Engineer: How does a small helical binder grip a surface where greasy side chains sit among charged ones? The target is a NIPSNAP domain-containing protein from Gemmatimonadota.

The target sequence is MKTIHTSLAACLVIAAASGITETAGAQASTRAYREGSVIQVSYIRTKPGMFDRYMQYLDGPYKTNLEAQKAAGIVLDYGIYASDPRTPTDHDILLTVVYKNWGALDNLADRSDAIVNRALQSTPEQRAQQFIDRGAMRESLGSRTYQQLLLK

The starting minibinder is MEERRREQLEAILEELEKLYKKYKKDGKDSEKAKEIYKLYQLAKEALKDGNSRRAIFKLFIELNT

Folding the sequences together gives this model.
């Protein structure tokens, strides 16, 4: 481990030759913002007459899952919001989940699987079927991950 | 632990394929077949990319909402 001198010299040459800094013109730049938390947003449209039934799902397995992840420090917070205005094409429920940073998303499977499996006591087959069954209550309009940007 | 995440994703994919063939074959629940196909495509894209952790995360979100 004492031969690090050669590695340091090679690193300097590699950094200069690789051009890795060319796309990162930010190496010398100061941004007007810093990165905050990461928020996952899911857009849900409930089927006619199914709002209360979908809320029962959210109050049951959905909440159980997220509370377990929150207790483990994986999820910082979560929210459920009714949307306004409502049209036939709009979502009527917005689901939010807050994570510390992008790295928290990358490590979710390692930490969350044991926690979620224990909390829900379900198999992959059961979860896939449950997703299909929820189609009677709602349509998933997709989701998006947002990086919070904080002005300085 | 990427190996465990990959095995979990492959198990979900196998089940989605099975369910898709079931509902597509019968034709009577084409809406269910479309929902399964959407998840299946998301899972396949996750396996195709070199960064499967973000794709698995997206699939997990869809399965739980």
């Amino acid at each position: 481990m004492k031969t690090i001198h050669t590695s340091l010299a090679a690193c300097l040459v590699i950094a200069a030759a690789s051009g890795i800094t060319e796309t990162a013109g930010a190496q010398a730049s100061t941004r007007a913002y810093r990165e905050g938390s990461v928020i996952q947003v899911s857009y849900i449209r409930t089927k006619p007459g199914m709002f209360d039934r979908y809320m029962q799902y959210l109050d049951g397995p959905y909440k159980t899952n997220l509370e377990a992840q929150k207790a483990a420090g994986i999820v910082l917070d979560y929210g459920i919001y009714a949307s306004d205005p409502r049209t036939p094409t709009d979502h009527d429920i917005l689901l939010t989940v807050v994570y510390k940073n992008w790295g928290a998303l990358d490590n979710l499977a390692d930490r969350s699987d044991a926690i979620v499996n224990r909390a829900l006591q379900s198999t992959p087959e059961q979860r896939a079927q449950q997703f299909i069954d929820r189609g009677a209550m709602r349509e998933s309009l997709g989701s998006r991950t947002y990086q919070q940007l904080l002005l300085k | 632990m990427e190996e465990r995440r990959r095995e979990q994703l492959e198990a979900i994919l196998e089940e989605l394929e099975k369910l898709y063939k079931k509902y597509k074959k019968d034709g009577k629940d084409s809406e269910k077949a479309k929902e399964i196909y959407k998840l299946y495509q998301l899972a396949k894209e996750a396996l195709k990319d070199g960064n499967s952790r973000r794709a698995i995360f997206k699939l997990f979100i869809e399965l739980n909402t």

Analyst: It must cover nonpolar groups, such as the target's Leu105, Phe131 and Ile132, while leaving nearby charges with partners or water. All structures and outcomes here are computed, not measured.

Engineer: What comes of E15L with R53Q?

Analyst: The pair is expected to help greatly and becomes the best design so far. In binder helix 1, Leu15 keeps the contact with target Glu125 and adds Gln129, plausibly easing repulsion between two glutamates. In helix 3, Gln53 gives up arginine's contact with target Asp106 and hydrogen-bonds to the Asn107 backbone. Either substitution could be responsible.

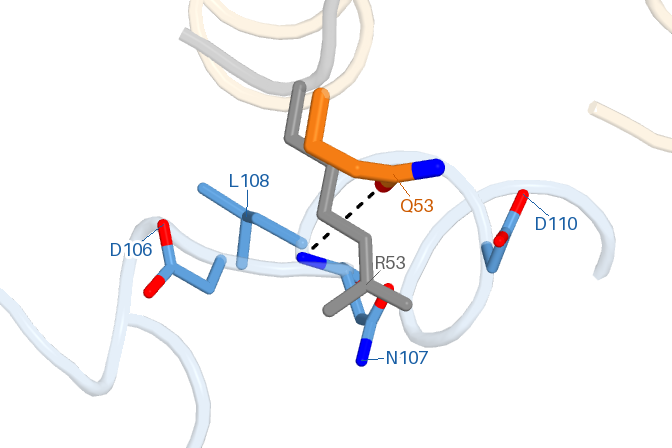
R53Q near target Asp106 and Asn107, with the old side chain gray, the new one orange and target residues blue. In every panel, a dashed line is a polar contact in that particular model; the description keeps to bonds found in a majority of the models.

Engineer: Building on that, what about L15Y, I36V, K58R and F60W?

Analyst: They are predicted to be neutral and are not kept. Tyr15 hydrogen-bonds to target Gln129, Val36 still touches Ile132, and position 58 finds no lasting partner. Trp60 preserves phenylalanine's packing against target Ala109 and Pro124 and adds a hydrogen bond to Asp113, with no net gain.

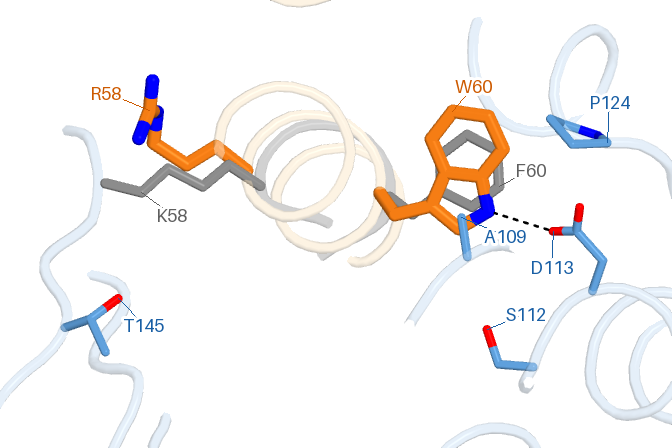
F60W and K58R, with target Ala109, Asp113 and Pro124.

Engineer: And E35Y with F60M?

Analyst: The calculation strongly disfavors them. In helix 2, Tyr35 trades a salt bridge with target Arg138 for packing on Phe131 and Gly135. Met60 leaves target Pro124 and touches Leu108. Tyrosine may be too bulky there, or position 60 may need its ring.

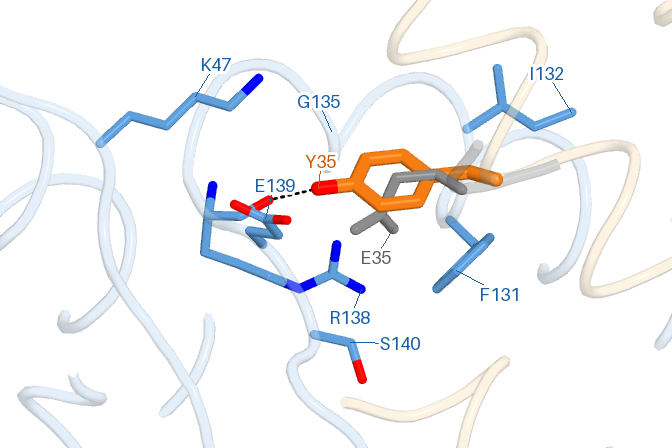
E35Y beside target Phe131, Gly135 and Arg138.

Engineer: How do R4A, A11M and L39R fare?

Analyst: They are predicted to be highly deleterious, and no reliable complex emerges. Previously, Arg4 pairs with target Asp113, Ala11 grazes Glu125, and Leu39 rests on Ala128 and Phe131. Burying a charge on that nonpolar patch could be costly, but there are no new contacts to judge by.

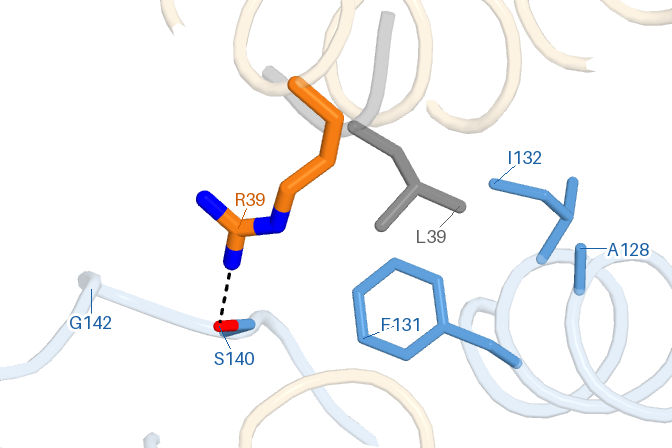
L39R, with target Ala128, Phe131 and Ile132.

Engineer: What about A11K and N64M?

Analyst: No real change is expected, so neither is kept. Lys11 lies more fully against target Glu125. Met64 retains the backbone hydrogen bond to target Tyr57 and exchanges a hydrogen bond with target Asn65 for packing on Leu120, perhaps an even trade.

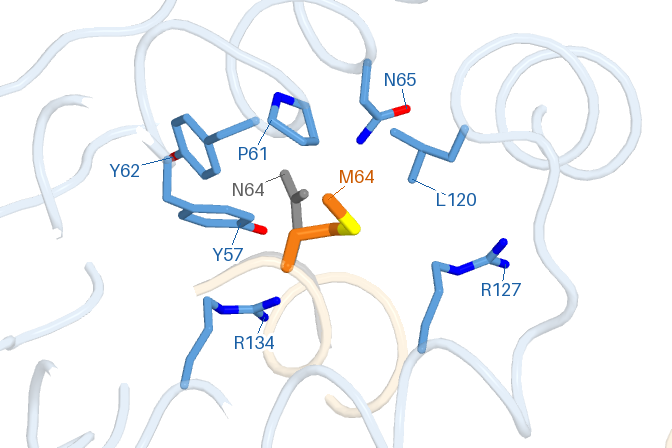
N64M among target Tyr57, Tyr62, Asn65 and Leu120.

Engineer: Suppose R5K accompanies E35Y?

Analyst: That is expected to hurt badly. Arg5's broad guanidinium group reaches target Asp110, Asp113 and the Ala109 backbone, whereas lysine holds only Asp110. Tyr35 replaces the salt bridge to target Arg138 with a hydrogen bond, and the binder shifts position. Tyrosine is now common to two poor results, though never alone.

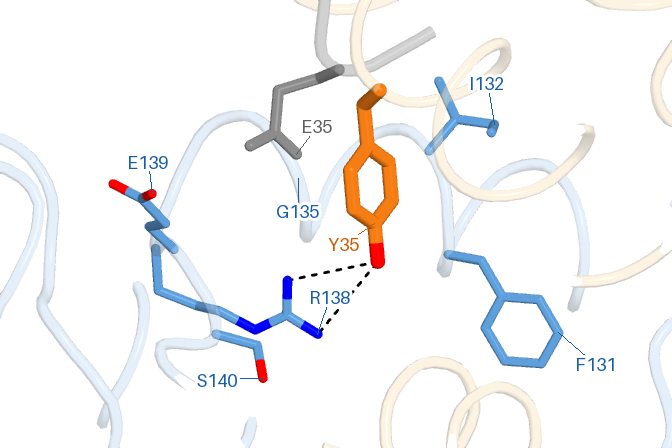
E35Y near target Ile132, Gly135 and Arg138.

Engineer: What happens with F60I and L63D?

Analyst: The predicted effect is strongly deleterious. Ile60 loses target Pro124, as methionine does. Asp63 keeps the backbone hydrogen bond to target Arg134 but forfeits leucine's packing on Pro124, Arg127 and Ala128. A short carboxylate probably covers that surface poorly and is costly to strip of water.

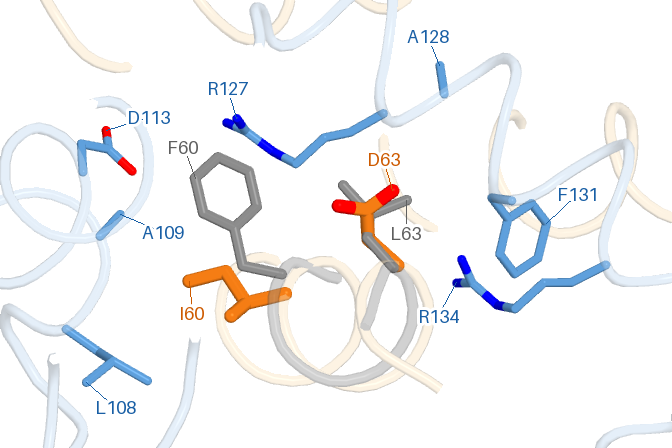
L63D and F60I, with target Ala109, Arg127, Ala128 and Arg134.

Engineer: Take R4H, L15Y, L63F and N64Y together.

Analyst: This set is heavily disfavored. His4 loses the salt bridge to target Asp113, while Tyr15 again bonds to Gln129. Phe63 lets go of target Pro124, and Tyr64 drops Asn65 but reaches Val116, Leu120 and Arg127. Two neighboring rings may crowd the end of helix 3, though the contacts don't settle the cause.

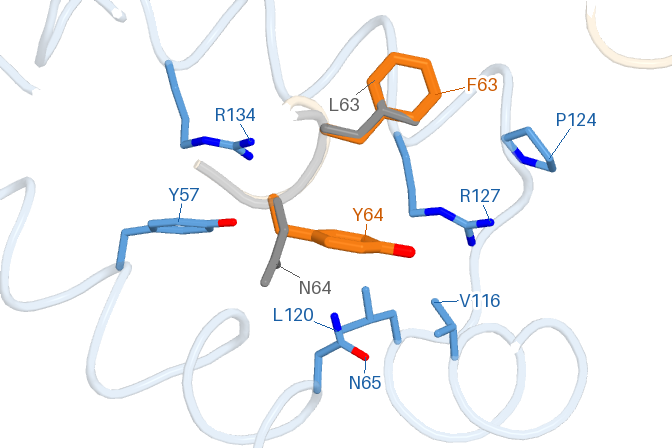
N64Y and L63F, with target Val116, Leu120 and Arg127.

Engineer: What do I36A, F57L and L63M do?

Analyst: They are predicted to be beneficial, giving a new best design so far. Ala36 still meets target Ile132. Leu57 keeps target Leu105 and Leu108 while releasing Gln40 and Tyr99, and Met63 keeps Arg127 and Ala128 but not Pro124. Elsewhere, binder Tyr23 gains target Gln129 and Ile132, and binder Lys32 pairs with target Asp133. Smaller or more flexible side chains may let the helices settle closer.

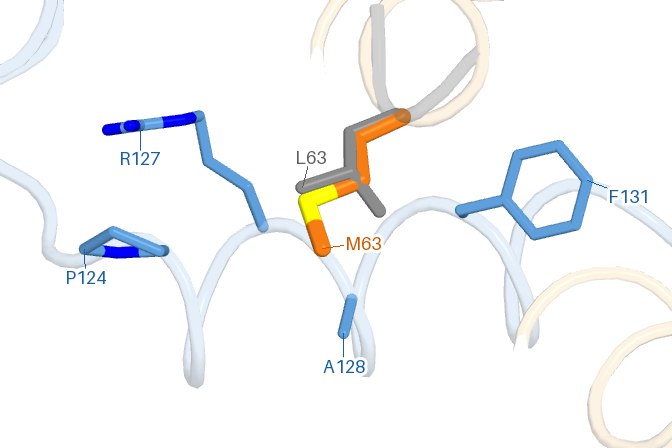
L63M beside target Arg127, Ala128 and Phe131.

Engineer: From that design, what about R4H, L39P, I61T and E62A?

Analyst: A large loss is predicted, and the binder sits differently. Position 4, by now without a steady partner, gains a hydrogen bond to target Asp110. But Pro39 loses target Ala128, Thr61 loses Tyr99, and Ala62 cannot make glutamate's hydrogen bond to Ser140. Proline also lacks a backbone hydrogen-bond donor and may distort helix 2.

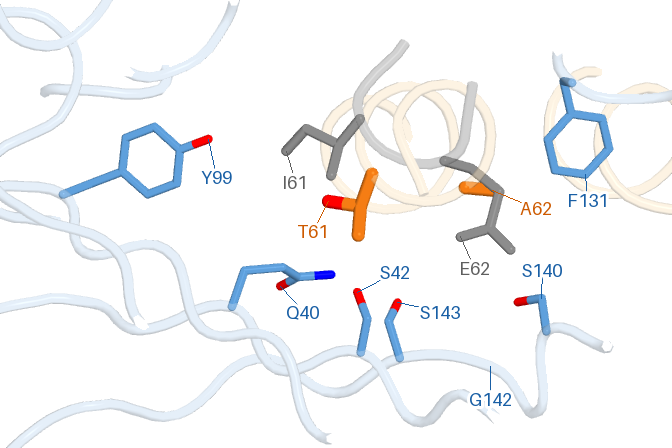
I61T and E62A, with target Gln40, Tyr99, Phe131 and Ser140.

Engineer: And L19R with K32N?

Analyst: The calculation is indifferent, so they are left behind. Arg19 preserves leucine's contact with target Ile132 and adds a hydrogen bond to Gln129. Asn32 also stays on Ile132 but loses the salt bridge to target Asp133. The effects may cancel, or both may be small.

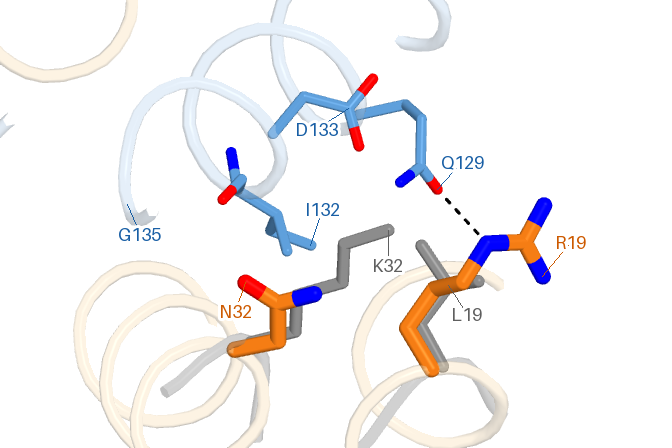
L19R and K32N near target Gln129, Ile132 and Asp133.

Engineer: How about A36I and Q53V?

Analyst: These are expected to hurt considerably. Ile36 touches target Ile132 as alanine does, but binder Leu19 and Tyr23 lose that residue, suggesting that the extra bulk displaces them. Val53 only brushes target Leu105, where glutamine brushes Asn107, and valine suits helices less well.

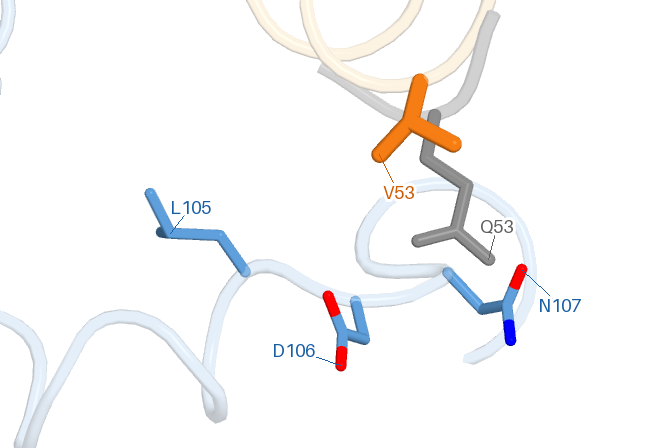
Q53V, with target Leu105, Asp106 and Asn107.

Engineer: What is the verdict on L19R, I61T, N64M and T65I?

Analyst: The calculation favors them, and all four enter the best design so far. Arg19 bonds to target Gln129, Thr61 loses Tyr99 and scarcely reaches Gln40, and Met64 swaps target Tyr62 and Asn65 for Leu120. Terminal Ile65 extends threonine's contact with target Leu95 to Ser42, Ile44 and Ser140, while its backbone bonds to Tyr54 in place of Arg134 and still to Arg138. Since L19R and N64M appear in neutral steps, this nonpolar packing on the target's strands is the likeliest cause, though it is not isolated.

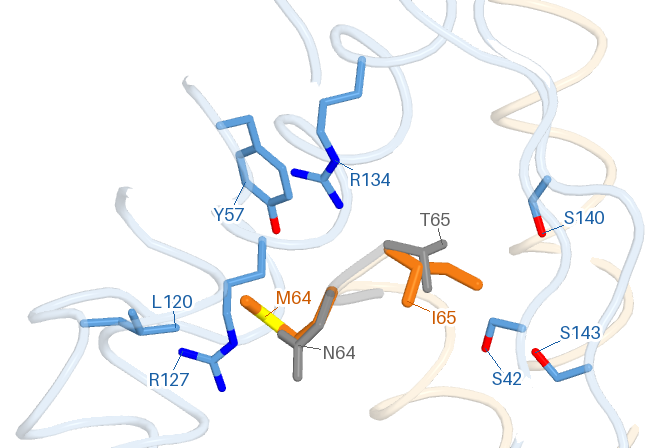
T65I and N64M, with target Ser42, Tyr57, Leu120 and Ser140.

Engineer: Do E2S and K48D change anything?

Analyst: Their predicted effect is neutral, and they are not adopted. Both sit in binder loops and make no lasting target contact before or after, which probably explains why even a charge reversal passes unnoticed.

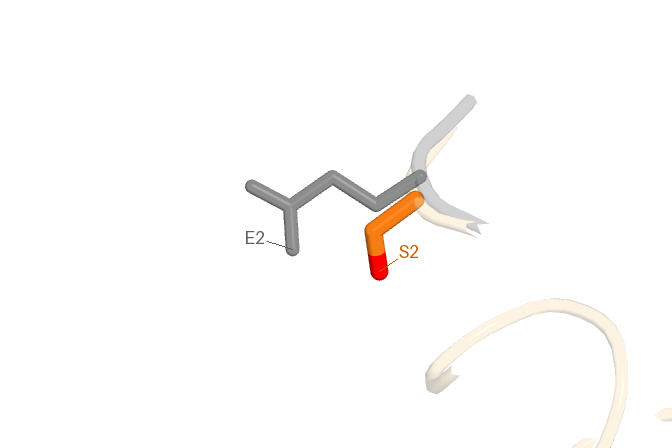
E2S, with no target residue near enough to draw.

Engineer: What about L39K and M64Q?

Analyst: They are strongly disfavored. Lys39 exchanges target Ala128 for Ile132, stays on Phe131 and brings a positive charge near Arg138. Gln64 abandons target Leu120 to hydrogen-bond with Asn65 and Gln69. A polar asparagine serves at 64 in earlier designs, so I suspect the lysine more.

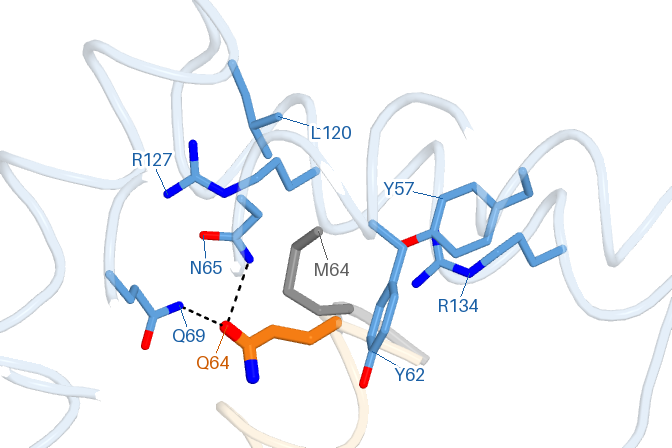
M64Q among target Tyr57, Asn65, Gln69 and Leu120.

Engineer: And L39W, I56Y, M63D and M64N?

Analyst: The set is predicted to be very deleterious, with no dependable binding arrangement. It replaces Leu39 on target Ala128 and Phe131, Ile56 at the edge of Ala109, Met63 on Arg127 and Ala128, and Met64 on Leu120. Oversized rings or the aspartate could be responsible, but that remains conjecture.

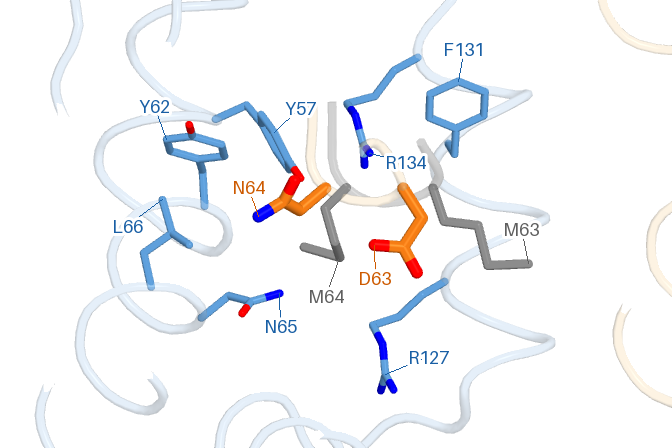
M63D and M64N, with target Tyr57, Arg127 and Arg134.

Engineer: How does E14K with E31D compare?

Analyst: It is expected to make little difference and is set aside. Neither residue at position 14 engages the target steadily. Asp31 keeps glutamate's salt bridge to target Lys47, so either acid seems able to reach.

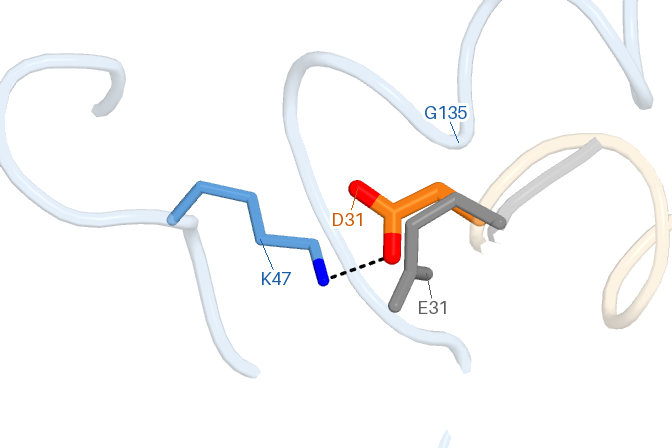
E31D near target Lys47 and Gly135.

Engineer: What if E31D comes with E35A?

Analyst: That is also predicted to be neutral and is not kept. Asp31 again pairs with target Lys47. Ala35 retains target Phe131 but loses Ile132, Gly135 and the salt bridge to Arg138. That bridge therefore looks dispensable, so any trouble with tyrosine here more likely comes from its bulk.

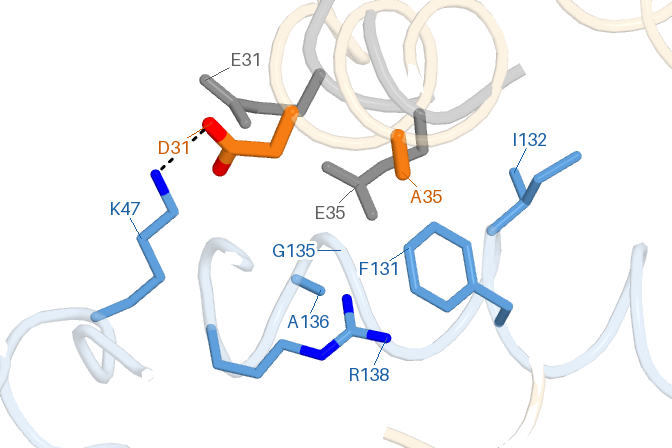
E35A and E31D, with target Lys47, Phe131 and Arg138.

Engineer: What follows from E35P, A36Y, L39F and I56E?

Analyst: They are expected to hurt severely. Pro35 loses all steady target contact and may bend helix 2. Tyr36 still touches target Ile132, but binder Tyr23 loses both Ile132 and Gln129. Phe39 keeps target Phe131 without Ala128, and Glu56 no longer grazes Ala109. The blame cannot be divided among them.

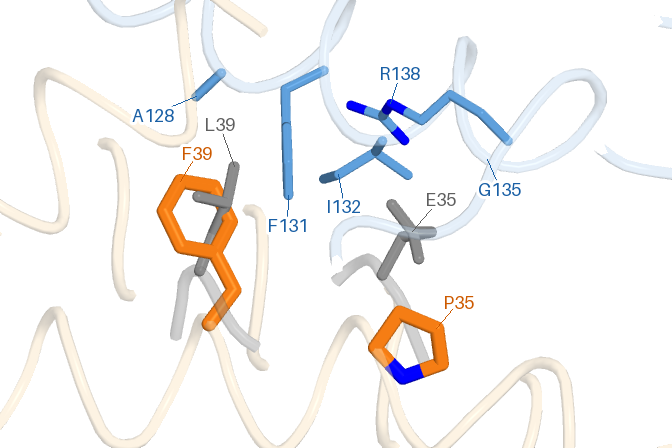
E35P and L39F beside target Ala128, Phe131 and Ile132.

Engineer: Which design comes out best overall?

Analyst: The one carrying E15L, L19R, I36A, R53Q, F57L, I61T, L63M, N64M and T65I. It is strongly favored over the start, and its interface is predicted with confidence.

Its sequence is MEERRREQLEAILELLEKRYKKYKKDGKDSEKAKEAYKLYQLAKEALKDGNSQRAILKLFTEMMI

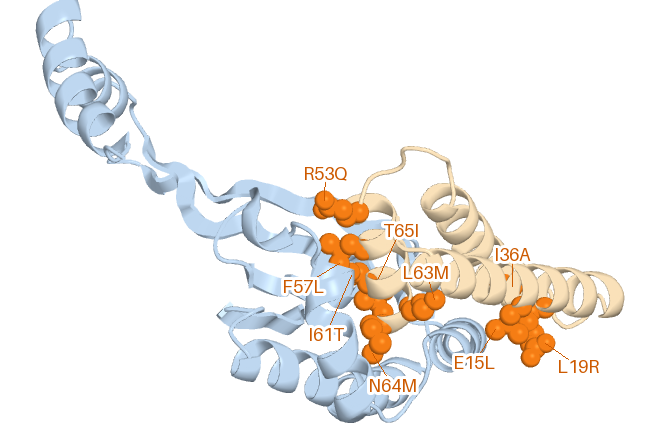
The whole final complex, with the target pale blue, the binder pale orange and side chains that differ from the start as orange spheres.

Engineer: So what does this target want from a binder?

Analyst: The predictions favor well-fitted nonpolar side chains at the center: Leu39 on target Ala128 and Phe131, a small residue at 36 against Ile132, Leu57 on Leu105 and Leu108, an aromatic ring at 60 over Ala109 and Pro124, and methionine or leucine at 63. They also favor Ile65 against target Ile44 and Leu95, with the binder's terminal backbone bonding to Tyr54, Tyr57, Arg134 and Arg138.

Around that center, the favored design has Arg5 on target Asp110 and Asp113, Leu15 on Glu125, Arg19 and Tyr23 on Gln129, an acid at 31 for Lys47, Gln53 on Asn107 and Glu62 on Ser140.

The predictions argue against charge, rings or proline at binder position 39, tyrosine or proline at 35, bulk at 36, losing the ring at 60, and aspartate at 63. Every step combines substitutions, so these are patterns rather than isolated effects.